The starting design is an antibody Fv that sits against a largely helical patch of a putative transcriptional regulator from Flavobacterium, with VH making most of the contacts.

Target: MKAKRKEKKISQVQFAELLFMDQSQYNRREQGHIKISDAEWIKMAKLLQVSVDEIYESDIENYQTDNKNEENKFKNTIEIIIKISIKEAQELSNKLIYLLKNNTTK

Starting design: VH: EVQLVESGGGLVQPGGSLRLSCAASGFDINYVVMHWVRQAPGKGLEWVAAISAMIDDTYYADSVKGRFTISADTSKNTAYLQMNSLRAEDTAVYYCSRSPGRQALDVWGQGTLVTVSS VL: DIQMTQSPSSLSASVGDRVTITCRASQDINNYLAWYQQKPGKAPKLLIYSASNLQSGVPSRFSGSRSGTDFTLTISSLQPEDFATYYCQQGYSPLSTFGQGTKVEIK

A model of the two together, with the target as the first chain:
């Protein structure tokens, strides 16, 4: 993640700002001191204009032995996308239910 | 020169809609957070909405959620505020601003007046 | 939401006076506190960011400090051009909030 951010010439201050994140909390994630959540990986990949699998696998490699298995990389990317899609669908559903209740009460 | 220019304000009836524009020059809106802040006549500042254009991540004050939509067109270097279901209490001068770091608003536009009245 | 409580709501002071305005956050906001000056009919102007950092072009008579969730804007020697309303703003939460403002009047 750090190498890709520097390649795109985005400072830590700018990156944290665009994520609505405290810079010190971002730096701890970039240094590997705090685990990056699935939602955060998706947002960071969007900012870097890369796929999640280009950066997410680096975090897995820090935990496990050198793993070049493309199937595992693909599965991890799919799991993250599914988790995020489910959360987004739940939020949309809740918003629609709220709007329907407001429209039907008078 | 870094500059923000708001437009699109005017007189509108309750329940109506307006779209405000904030044209940016001298910087790329992809690398800052863009904000809308309003000020009712004789009142203080009220933060309204913010967007991170690159990730299309948005936040709204409770007073405007579900009625207002902040957006950006990065090809035009412009932020927008779509205001629907307008109420008398939405009457204010609307400022756009940017935060390049620490969510501090370092550059402001001149403001555009929105009047919601019968 | 994080509430920002400013005090006083208004004050009158003479040219040369030391003026202190305070802002209290309802929870920890680290140093994500900014101060703004607004003159009648104009957009706000950033004075202080990150609680204590002076924005470029702002006179050195302005300073900011932090003690926990209490923040202070100080004008060391009030000038006639400092007649304005001052606002604090927290940017720690994605839902940013302003204090109610402090109107400074010159006697």
């Amino acid at each position: 993640m750090k190498a890709k951010r520097k390649e795109k010439k985005i400072s830590q201050v700018q990156f944290a700002e665009l994520l609505f994140m405290d810079q010190s909390q971002y730096n701890r994630r970039e240094q590997g001191h705090i685990k990056i959540s699935d939602a955060e990986w998706i947002k960071m990949a969007k900012l870097l204009q890369v796929s999640v699998d280009e950066i997410y696998e680096s975090d897995i490699e820090n935990y496990q032995t050198d793993n070049k298995n493309e199937e595992n990389k693909f599965k991890n990317t799919i799991e993250i996308i599914i988790k995020i899609s489910i959360k987004e669908a739940q939020e949309l559903s809740n918003k629609l239910i709220y709007l329907l209740k407001n429209n039907t009460t008078k | 020169e870094v500059q923000l220019v708001e437009s699109g304000g005017g007189l509108v009836q309750p329940g109506g809609s307006l779209r405000l524009s904030c044209a940016a020059s001298g910087f790329d809106i992809n690398y800052v957070v863009m904000h809308w802040v309003r000020q009712a006549p004789g009142k203080g500042l009220e933060w309204v909405a913010a967007i991170s254009a690159m990730i299309d991540d948005t936040y709204y004050a409770d007073s405007v959620k579900g009625r207002f939509t902040i957006s950006a067109d990065t090809s035009k270097n412009t932020a927008y505020l779509q205001m629907n279901s307008l109420r008398a209490e939405d009457t204010a001068v609307y400022y756009c601003s940017r935060s390049p770091g620490r969510q501090a608003l370092d550059v402001w536009g001149q403001g555009t007046l929105v009047t919601v009245s019968s | 939401d994080i509430q920002m409580t400013q005090s006083p709501s208004s004050l009158s002071a003479s040219v040369g006076d030391r003026v202190t305005i305070t802002c209290r956050a309802s929870q920890d906001i680290n140093n994500y506190l900014a101060w703004y000056q607004q003159k009648p009919g104009k957009a706000p102007k950033l004075l202080i960011y990150s609680a204590s950092n002076l924005q470029s072009g702002v006179p050195s008579r302005f300073s900011g400090s932090r003690s926990g969730t209490d923040f202070t804007l100080t004008i060391s020697s009030l000038q006639p051009e400092d007649f304005a309303t001052y606002y604090c703003q927290q940017g720690y939460s994605p839902l940013s909030t302003f204090g109610q403002g402090t109107k400074v009047e010159i006697k």

Binder residues are marked VH or VL and numbered sequentially along each chain; unmarked residues belong to the target. All structures and effects described here come from computation rather than measurement, and real binding may differ.

The target's Phe20 is surrounded by VH Val33, VH Ala50, VH Ser52, VH Tyr59 and VL Pro94. CDR-H3 hydrogen-bonds to Glu17, CDR-H2 lies against Lys43, Lys46 and Leu47, and VL Tyr32 reaches Asp22 and Gln23. Each mutant is built on and compared with the reference, the best design so far.

Q: What happens on mutating VH Tyr59 to Trp and VL Pro94 to Ala?

A: The pair is predicted to destabilize the complex greatly. Both original residues rest against Phe20, and the mutant cannot be placed reliably on the target. A bulkier ring and a more flexible loop may spoil the fit around Phe20, though their effects cannot be separated.

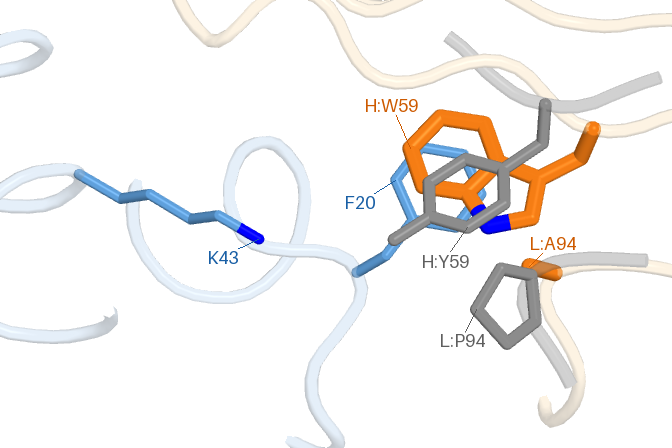
VH Tyr59 to Trp and VL Pro94 to Ala, with old side chains gray, new ones orange, and target Phe20 and Lys43 blue. In every panel, a dashed line is a polar contact in that particular model; the text follows the consensus of the predictions, so the two can differ.

Q: How does VH Tyr31 to Gln fare alongside VH Ser99 to Asp?

A: The calculation strongly disfavors this mutant. In the reference, VH Tyr31 lies against Ile10 and VH Ser99 hydrogen-bonds to Glu17; afterward, no dependable binding mode emerges. Aspartate would put negative charge beside Glu17, a plausible source of repulsion.

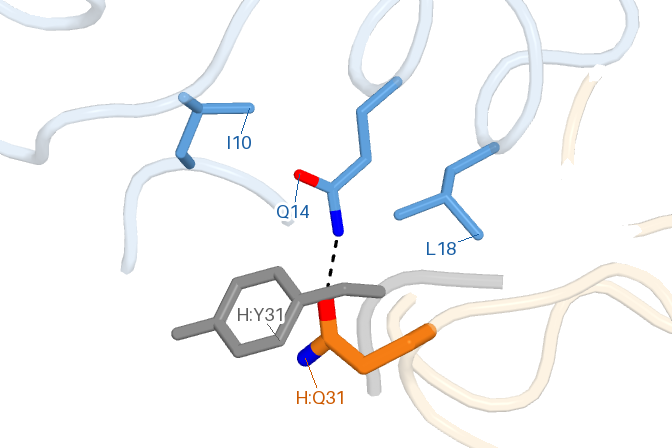
VH Tyr31 to Gln, with target Ile10, Gln14 and Leu18.

Q: What about VH Tyr31 to Asn with VH Met54 to Leu?

A: These mutations are predicted to stabilize the complex, and both enter the reference. In CDR-H1, VH Asn31 gives up the tyrosine's packing against Ile10 and only grazes Gln14 and Leu18. VH Leu54 meets Leu47, as methionine does. The less flexible leucine may suit that hydrophobic spot, but the contacts do not clearly explain the gain.

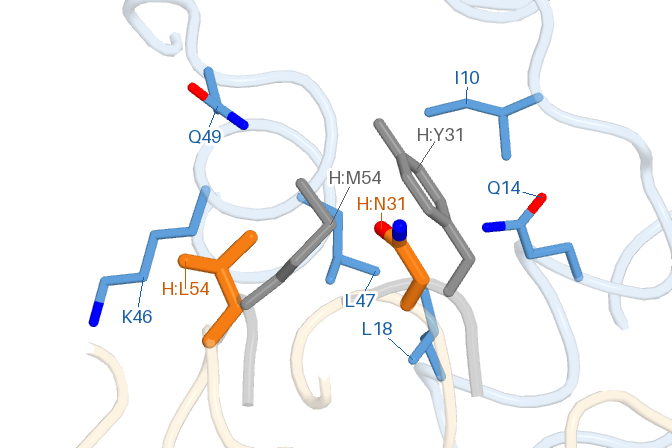
VH Met54 to Leu and VH Tyr31 to Asn, with target Ile10, Gln14, Leu18 and Leu47.

Q: What follows from VH Val33 to Arg and VH Tyr59 to Trp?

A: A large destabilization is predicted. VH Val33 fits against Glu17 and Phe20, with VH Tyr59 also touching Phe20, whereas the mutant's position is uncertain. Arginine could in principle pair with Glu17, but enlarging both residues may crowd Phe20.

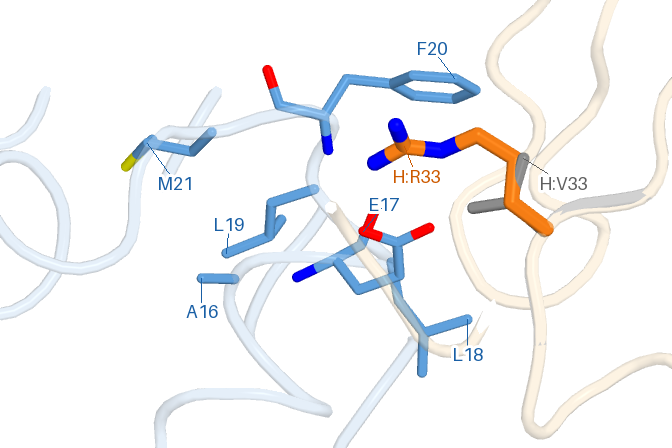
VH Val33 to Arg, overlaid on the reference pose, with target Glu17, Leu18 and Phe20.

Q: What is the effect of VH Asn31 to Asp and VH Gln103 to Glu?

A: They are predicted to destabilize the complex. VH Asp31 turns a light touch on Gln14 into a hydrogen bond from its backbone. VH Glu103 keeps the glutamine's backbone bond to Glu17 but brings a second carboxylate close to it, and that repulsion probably outweighs the added bond.

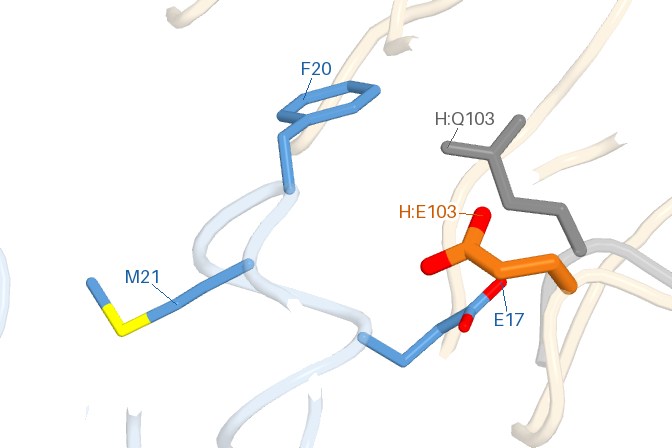
VH Gln103 to Glu, with target Glu17, Phe20 and Met21.

Q: Suppose the mutations are VH Ala50 to Ile and VH Pro100 to Tyr?

A: This combination is heavily disfavored by the calculation. Beforehand, VH Ala50 contacts Phe20 and VH Pro100 brushes Gln14 and Glu17. The mutant has no trustworthy placement. Isoleucine may be too large for the space, or losing proline may reshape CDR-H3.

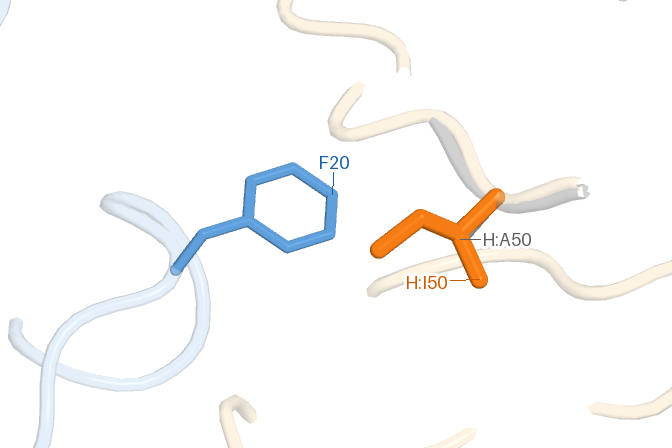
VH Ala50 to Ile, overlaid on the reference pose, with target Phe20.

Q: How does the complex respond to VH Ser52 to Gln and VH Tyr59 to Asn?

A: It is predicted to be much less stable. Both original CDR-H2 residues touch Phe20, and the serine also hydrogen-bonds to the Leu18 backbone. Where the mutant sits is unclear. Glutamine may be too long to reproduce that bond, while asparagine offers Phe20 no ring.

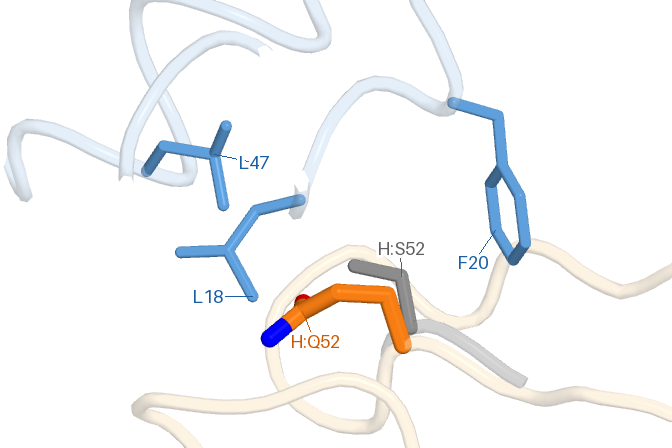
VH Ser52 to Gln, overlaid on the reference pose, with target Leu18, Phe20 and Leu47.

Q: And VH Ser52 to Thr with VH Gln103 to Ile?

A: The calculation disfavors these by a wide margin. The serine's bond to Leu18 and the glutamine's backbone bond to Glu17 cannot be followed, because no convincing arrangement appears. Both replacements branch next to the backbone, which could be awkward in close quarters.

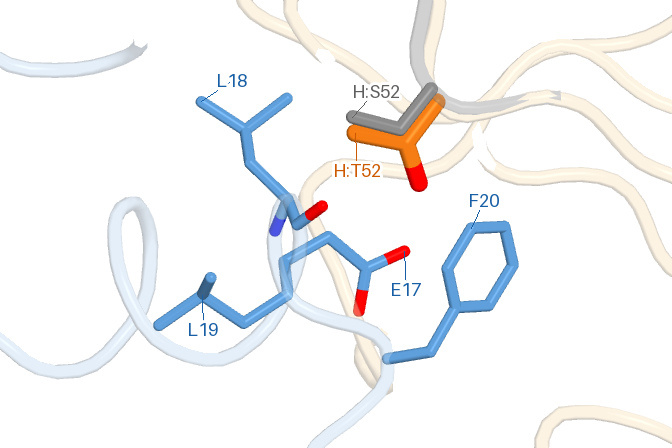
VH Ser52 to Thr, overlaid on the reference pose, with target Glu17, Leu18 and Phe20.

Q: What comes of VH Tyr59 to Val and VH Gly101 to Arg?

A: Severe destabilization is predicted. Valine still reaches Phe20, and arginine lies against Val13, where glycine only skims Val13 and Glu17. These contacts do not account for the drop. CDR-H3 may need glycine's backbone freedom, or valine may cover Phe20 less well.

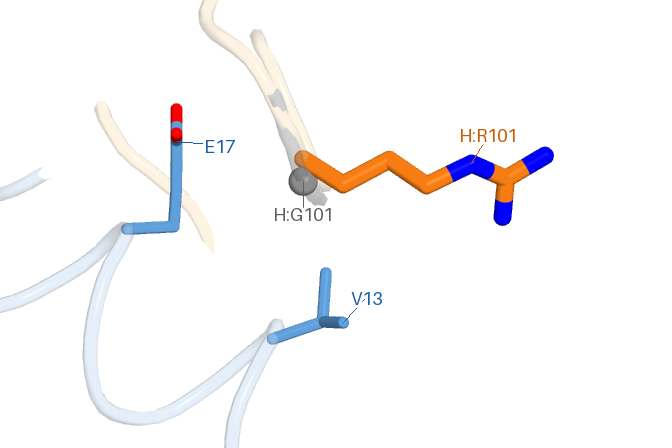
VH Gly101 to Arg, with target Val13 and Glu17.

Q: How do VH Ser99 to Asn and VL Tyr32 to Asp fare?

A: The mutant is disfavored by the calculation. VH Asn99 retains the hydrogen bond to Glu17 and adds packing. VL Asp32, however, trades the tyrosine's bonds to Asp22 and Gln23 for a negative charge near Asp22, a likely penalty. VL Asn30 picks up a bond to Asp22, while the VH Arg102 backbone loses one to Glu17.

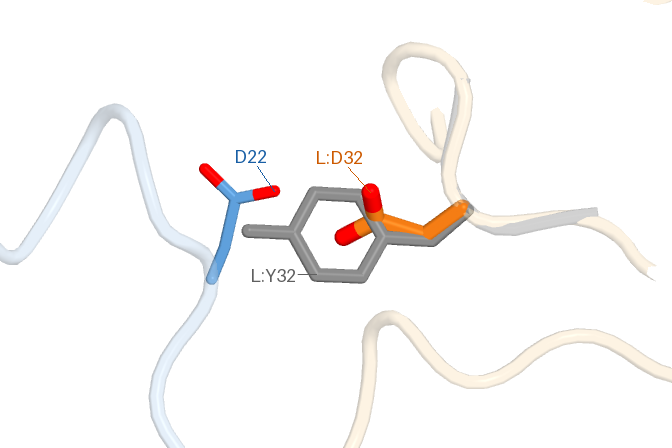
VL Tyr32 to Asp, with the reference overlaid on the mutant pose beside target Asp22.

Q: What about VH Asn30 to Arg with VH Ser99 to Lys?

A: Predicted stability is essentially unchanged. VH position 30 stays at the fringe, near Leu18. VH Lys99 replaces the serine's hydrogen bond with a salt bridge to Glu17, and VH Ile55 gains contact with Leu19. The backbones of VH Arg102 and VH Gln103 both let go of Glu17, which may cancel the gains. Neither mutation is kept.

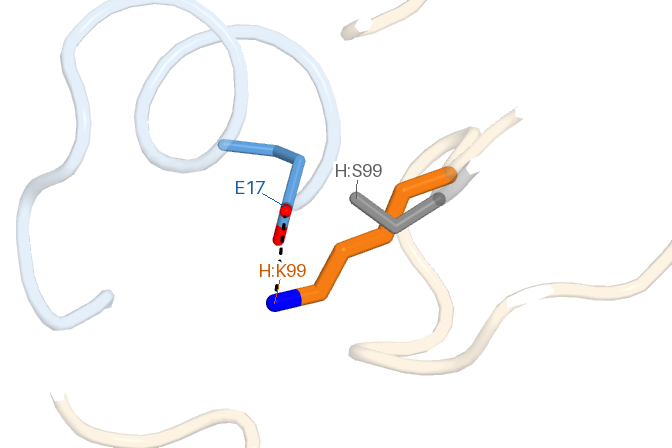
VH Ser99 to Lys, with target Glu17.

Q: What happens with VH Ser99 to Asn and VH Arg102 to Gly?

A: They are predicted to destabilize the complex substantially. Asparagine again bonds to Glu17. VH Arg102 holds Glu17 through its backbone and Gln23 through its side chain, but glycine makes no lasting contact, and VL Tyr32 also loses Gln23. A more mobile CDR-H3 could explain why even the backbone bond disappears.

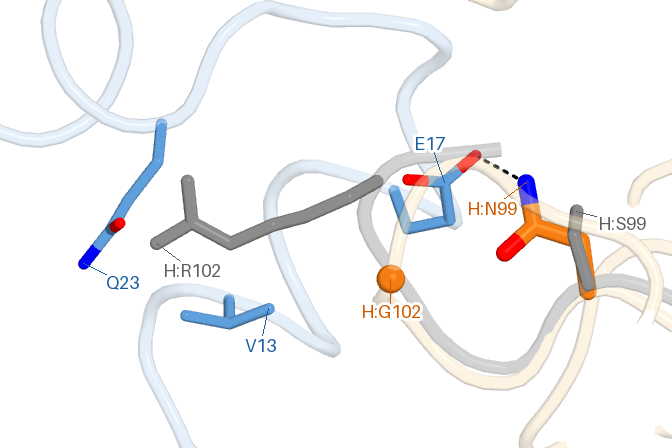
VH Arg102 to Gly and VH Ser99 to Asn, with target Val13, Glu17 and Gln23.

Q: What is the result of VH Tyr59 to Val plus VH Ser99 to Arg?

A: The calculation disfavors the pair. Valine stays against Phe20, and arginine forms a salt bridge where serine hydrogen-bonds to Glu17. Meanwhile, VH Arg102 loses its backbone bond to Glu17, and VL Tyr32 its bonds to Asp22 and Gln23. As with lysine, a long side chain at VH position 99 seems to displace neighboring interactions.

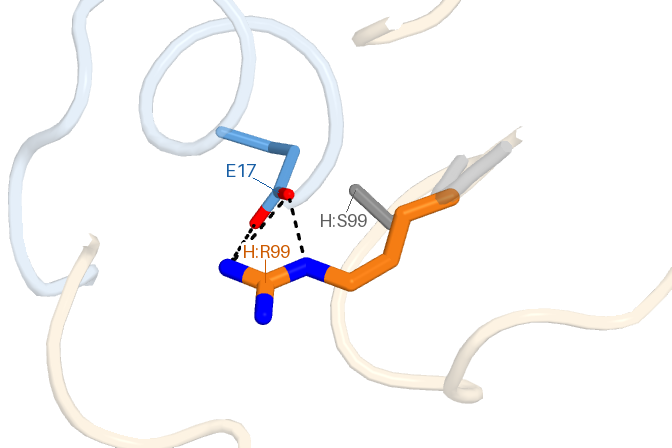
VH Ser99 to Arg, with target Glu17.

Q: Suppose VH Val33 to Ile is combined with VH Arg102 to Leu?

A: The complex is predicted to lose stability. Isoleucine adds Leu18 to the valine's contacts with Glu17 and Phe20. Leucine preserves the backbone bond to Glu17 but cannot make the arginine's hydrogen bond to Gln23. Either that loss or tighter packing around the isoleucine could be responsible.

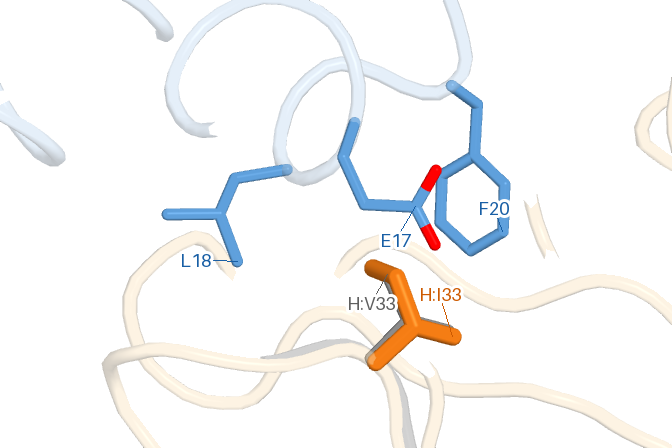
VH Val33 to Ile, with the reference overlaid on the mutant pose beside target Glu17, Leu18 and Phe20.

Q: What follows from VH Gln103 to Arg and VL Tyr32 to Ser?

A: This mutant is favored by the calculation and becomes the reference. VH Arg103 keeps the backbone bond to Glu17, adds a salt bridge to it, and lies along Phe20, Met21 and Asp22. VL Ser32 still touches and hydrogen-bonds to Asp22, though it no longer bonds to Gln23.

Elsewhere, VL Asn30 bonds to Asp22, and Lys43 gains packing from VH Asp57 and a hydrogen bond from VH Tyr59. A long, positive side chain plausibly suits this acidic stretch, and the small serine may leave it room, but neither mutation is tested alone.

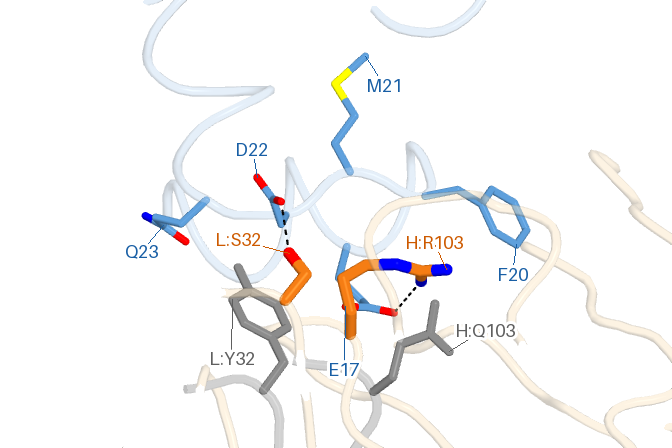
VH Gln103 to Arg and VL Tyr32 to Ser, with target Glu17, Phe20, Met21, Asp22 and Gln23.

Q: How does the complex respond to VH Arg102 to Gln and VH Arg103 to Pro?

A: It is predicted to be sharply destabilized. VH Gln102 only brushes Glu17 and Gln23, giving up packing on Val13 and a backbone bond to Glu17. Proline, which has neither a charge nor a backbone NH, retains none of the contacts of VH Arg103. The recently gained contacts with Lys43 and Asp22 go too, and new ones with Gln14, Leu18 and Asp22 apparently cannot compensate.

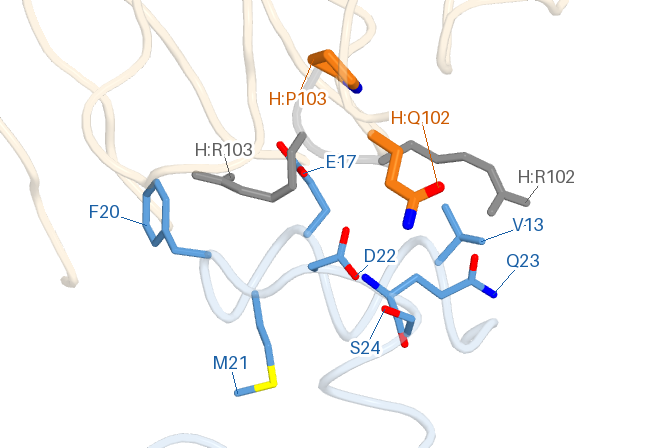
VH Arg103 to Pro and VH Arg102 to Gln, with target Val13, Glu17, Phe20, Asp22 and Gln23.

Q: What is the effect of VH Ser52 to Phe and VH Tyr59 to His?

A: The calculation strongly disfavors them. The original residues flank Phe20 and hydrogen-bond to the Leu18 backbone and to Lys43, respectively; the mutant finds no reliable position. Phenylalanine lacks the serine's hydroxyl and is probably too bulky, while histidine may fall short of Lys43.

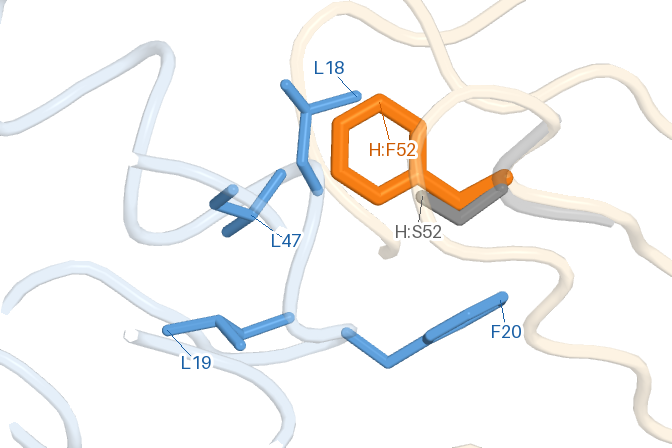
VH Ser52 to Phe, overlaid on the reference pose, with target Leu18, Phe20 and Leu47.

The best design overall carries VH Tyr31 to Asn, VH Met54 to Leu, VH Gln103 to Arg and VL Tyr32 to Ser. The calculation greatly favors it over the starting design, although confidence in its predicted interface is only moderate.

Final design: VH: EVQLVESGGGLVQPGGSLRLSCAASGFDINNVVMHWVRQAPGKGLEWVAAISALIDDTYYADSVKGRFTISADTSKNTAYLQMNSLRAEDTAVYYCSRSPGRRALDVWGQGTLVTVSS VL: DIQMTQSPSSLSASVGDRVTITCRASQDINNSLAWYQQKPGKAPKLLIYSASNLQSGVPSRFSGSRSGTDFTLTISSLQPEDFATYYCQQGYSPLSTFGQGTKVEIK

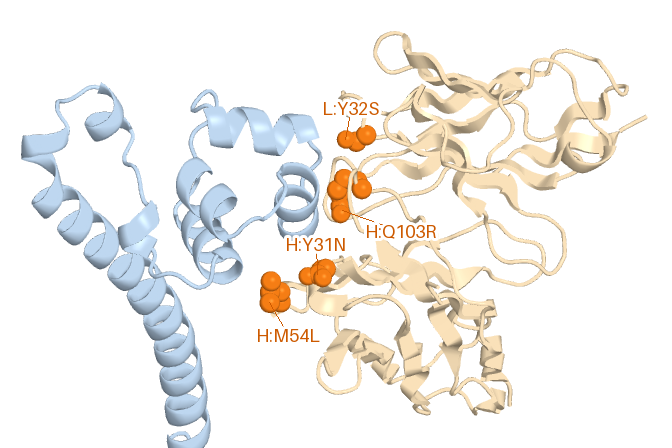
The whole final complex, with the target pale blue, the binder pale orange, and side chains that differ from the start as orange spheres.

The predictions favor a binder that encloses Phe20 and supplies hydrogen bonds and positive charge to Glu17 and Asp22. Around Phe20, that means compact residues at VH Val33, VH Ala50 and VH Ser52, together with the rings of VH Tyr59 and VL Pro94. Every mutant altering this group is disfavored, though always with two mutations at once. Nearby, hydrophobic VH Leu54 and VH Ile55 cover Leu47, and acidic VH Asp57 pairs with Lys43.

At Glu17, the favored arrangement has a small donor at VH Ser99, backbone bonds from VH Arg102 and VH Arg103, and a salt bridge from the latter. Small polar residues serve the edges, with VH Asn31 bonding to Gln14, and VL Asn30 and VL Ser32 to Asp22. The predictions argue against extra bulk around Phe20, acidic side chains beside Glu17 or Asp22, and CDR-H3 changes that sacrifice its backbone bonds to Glu17.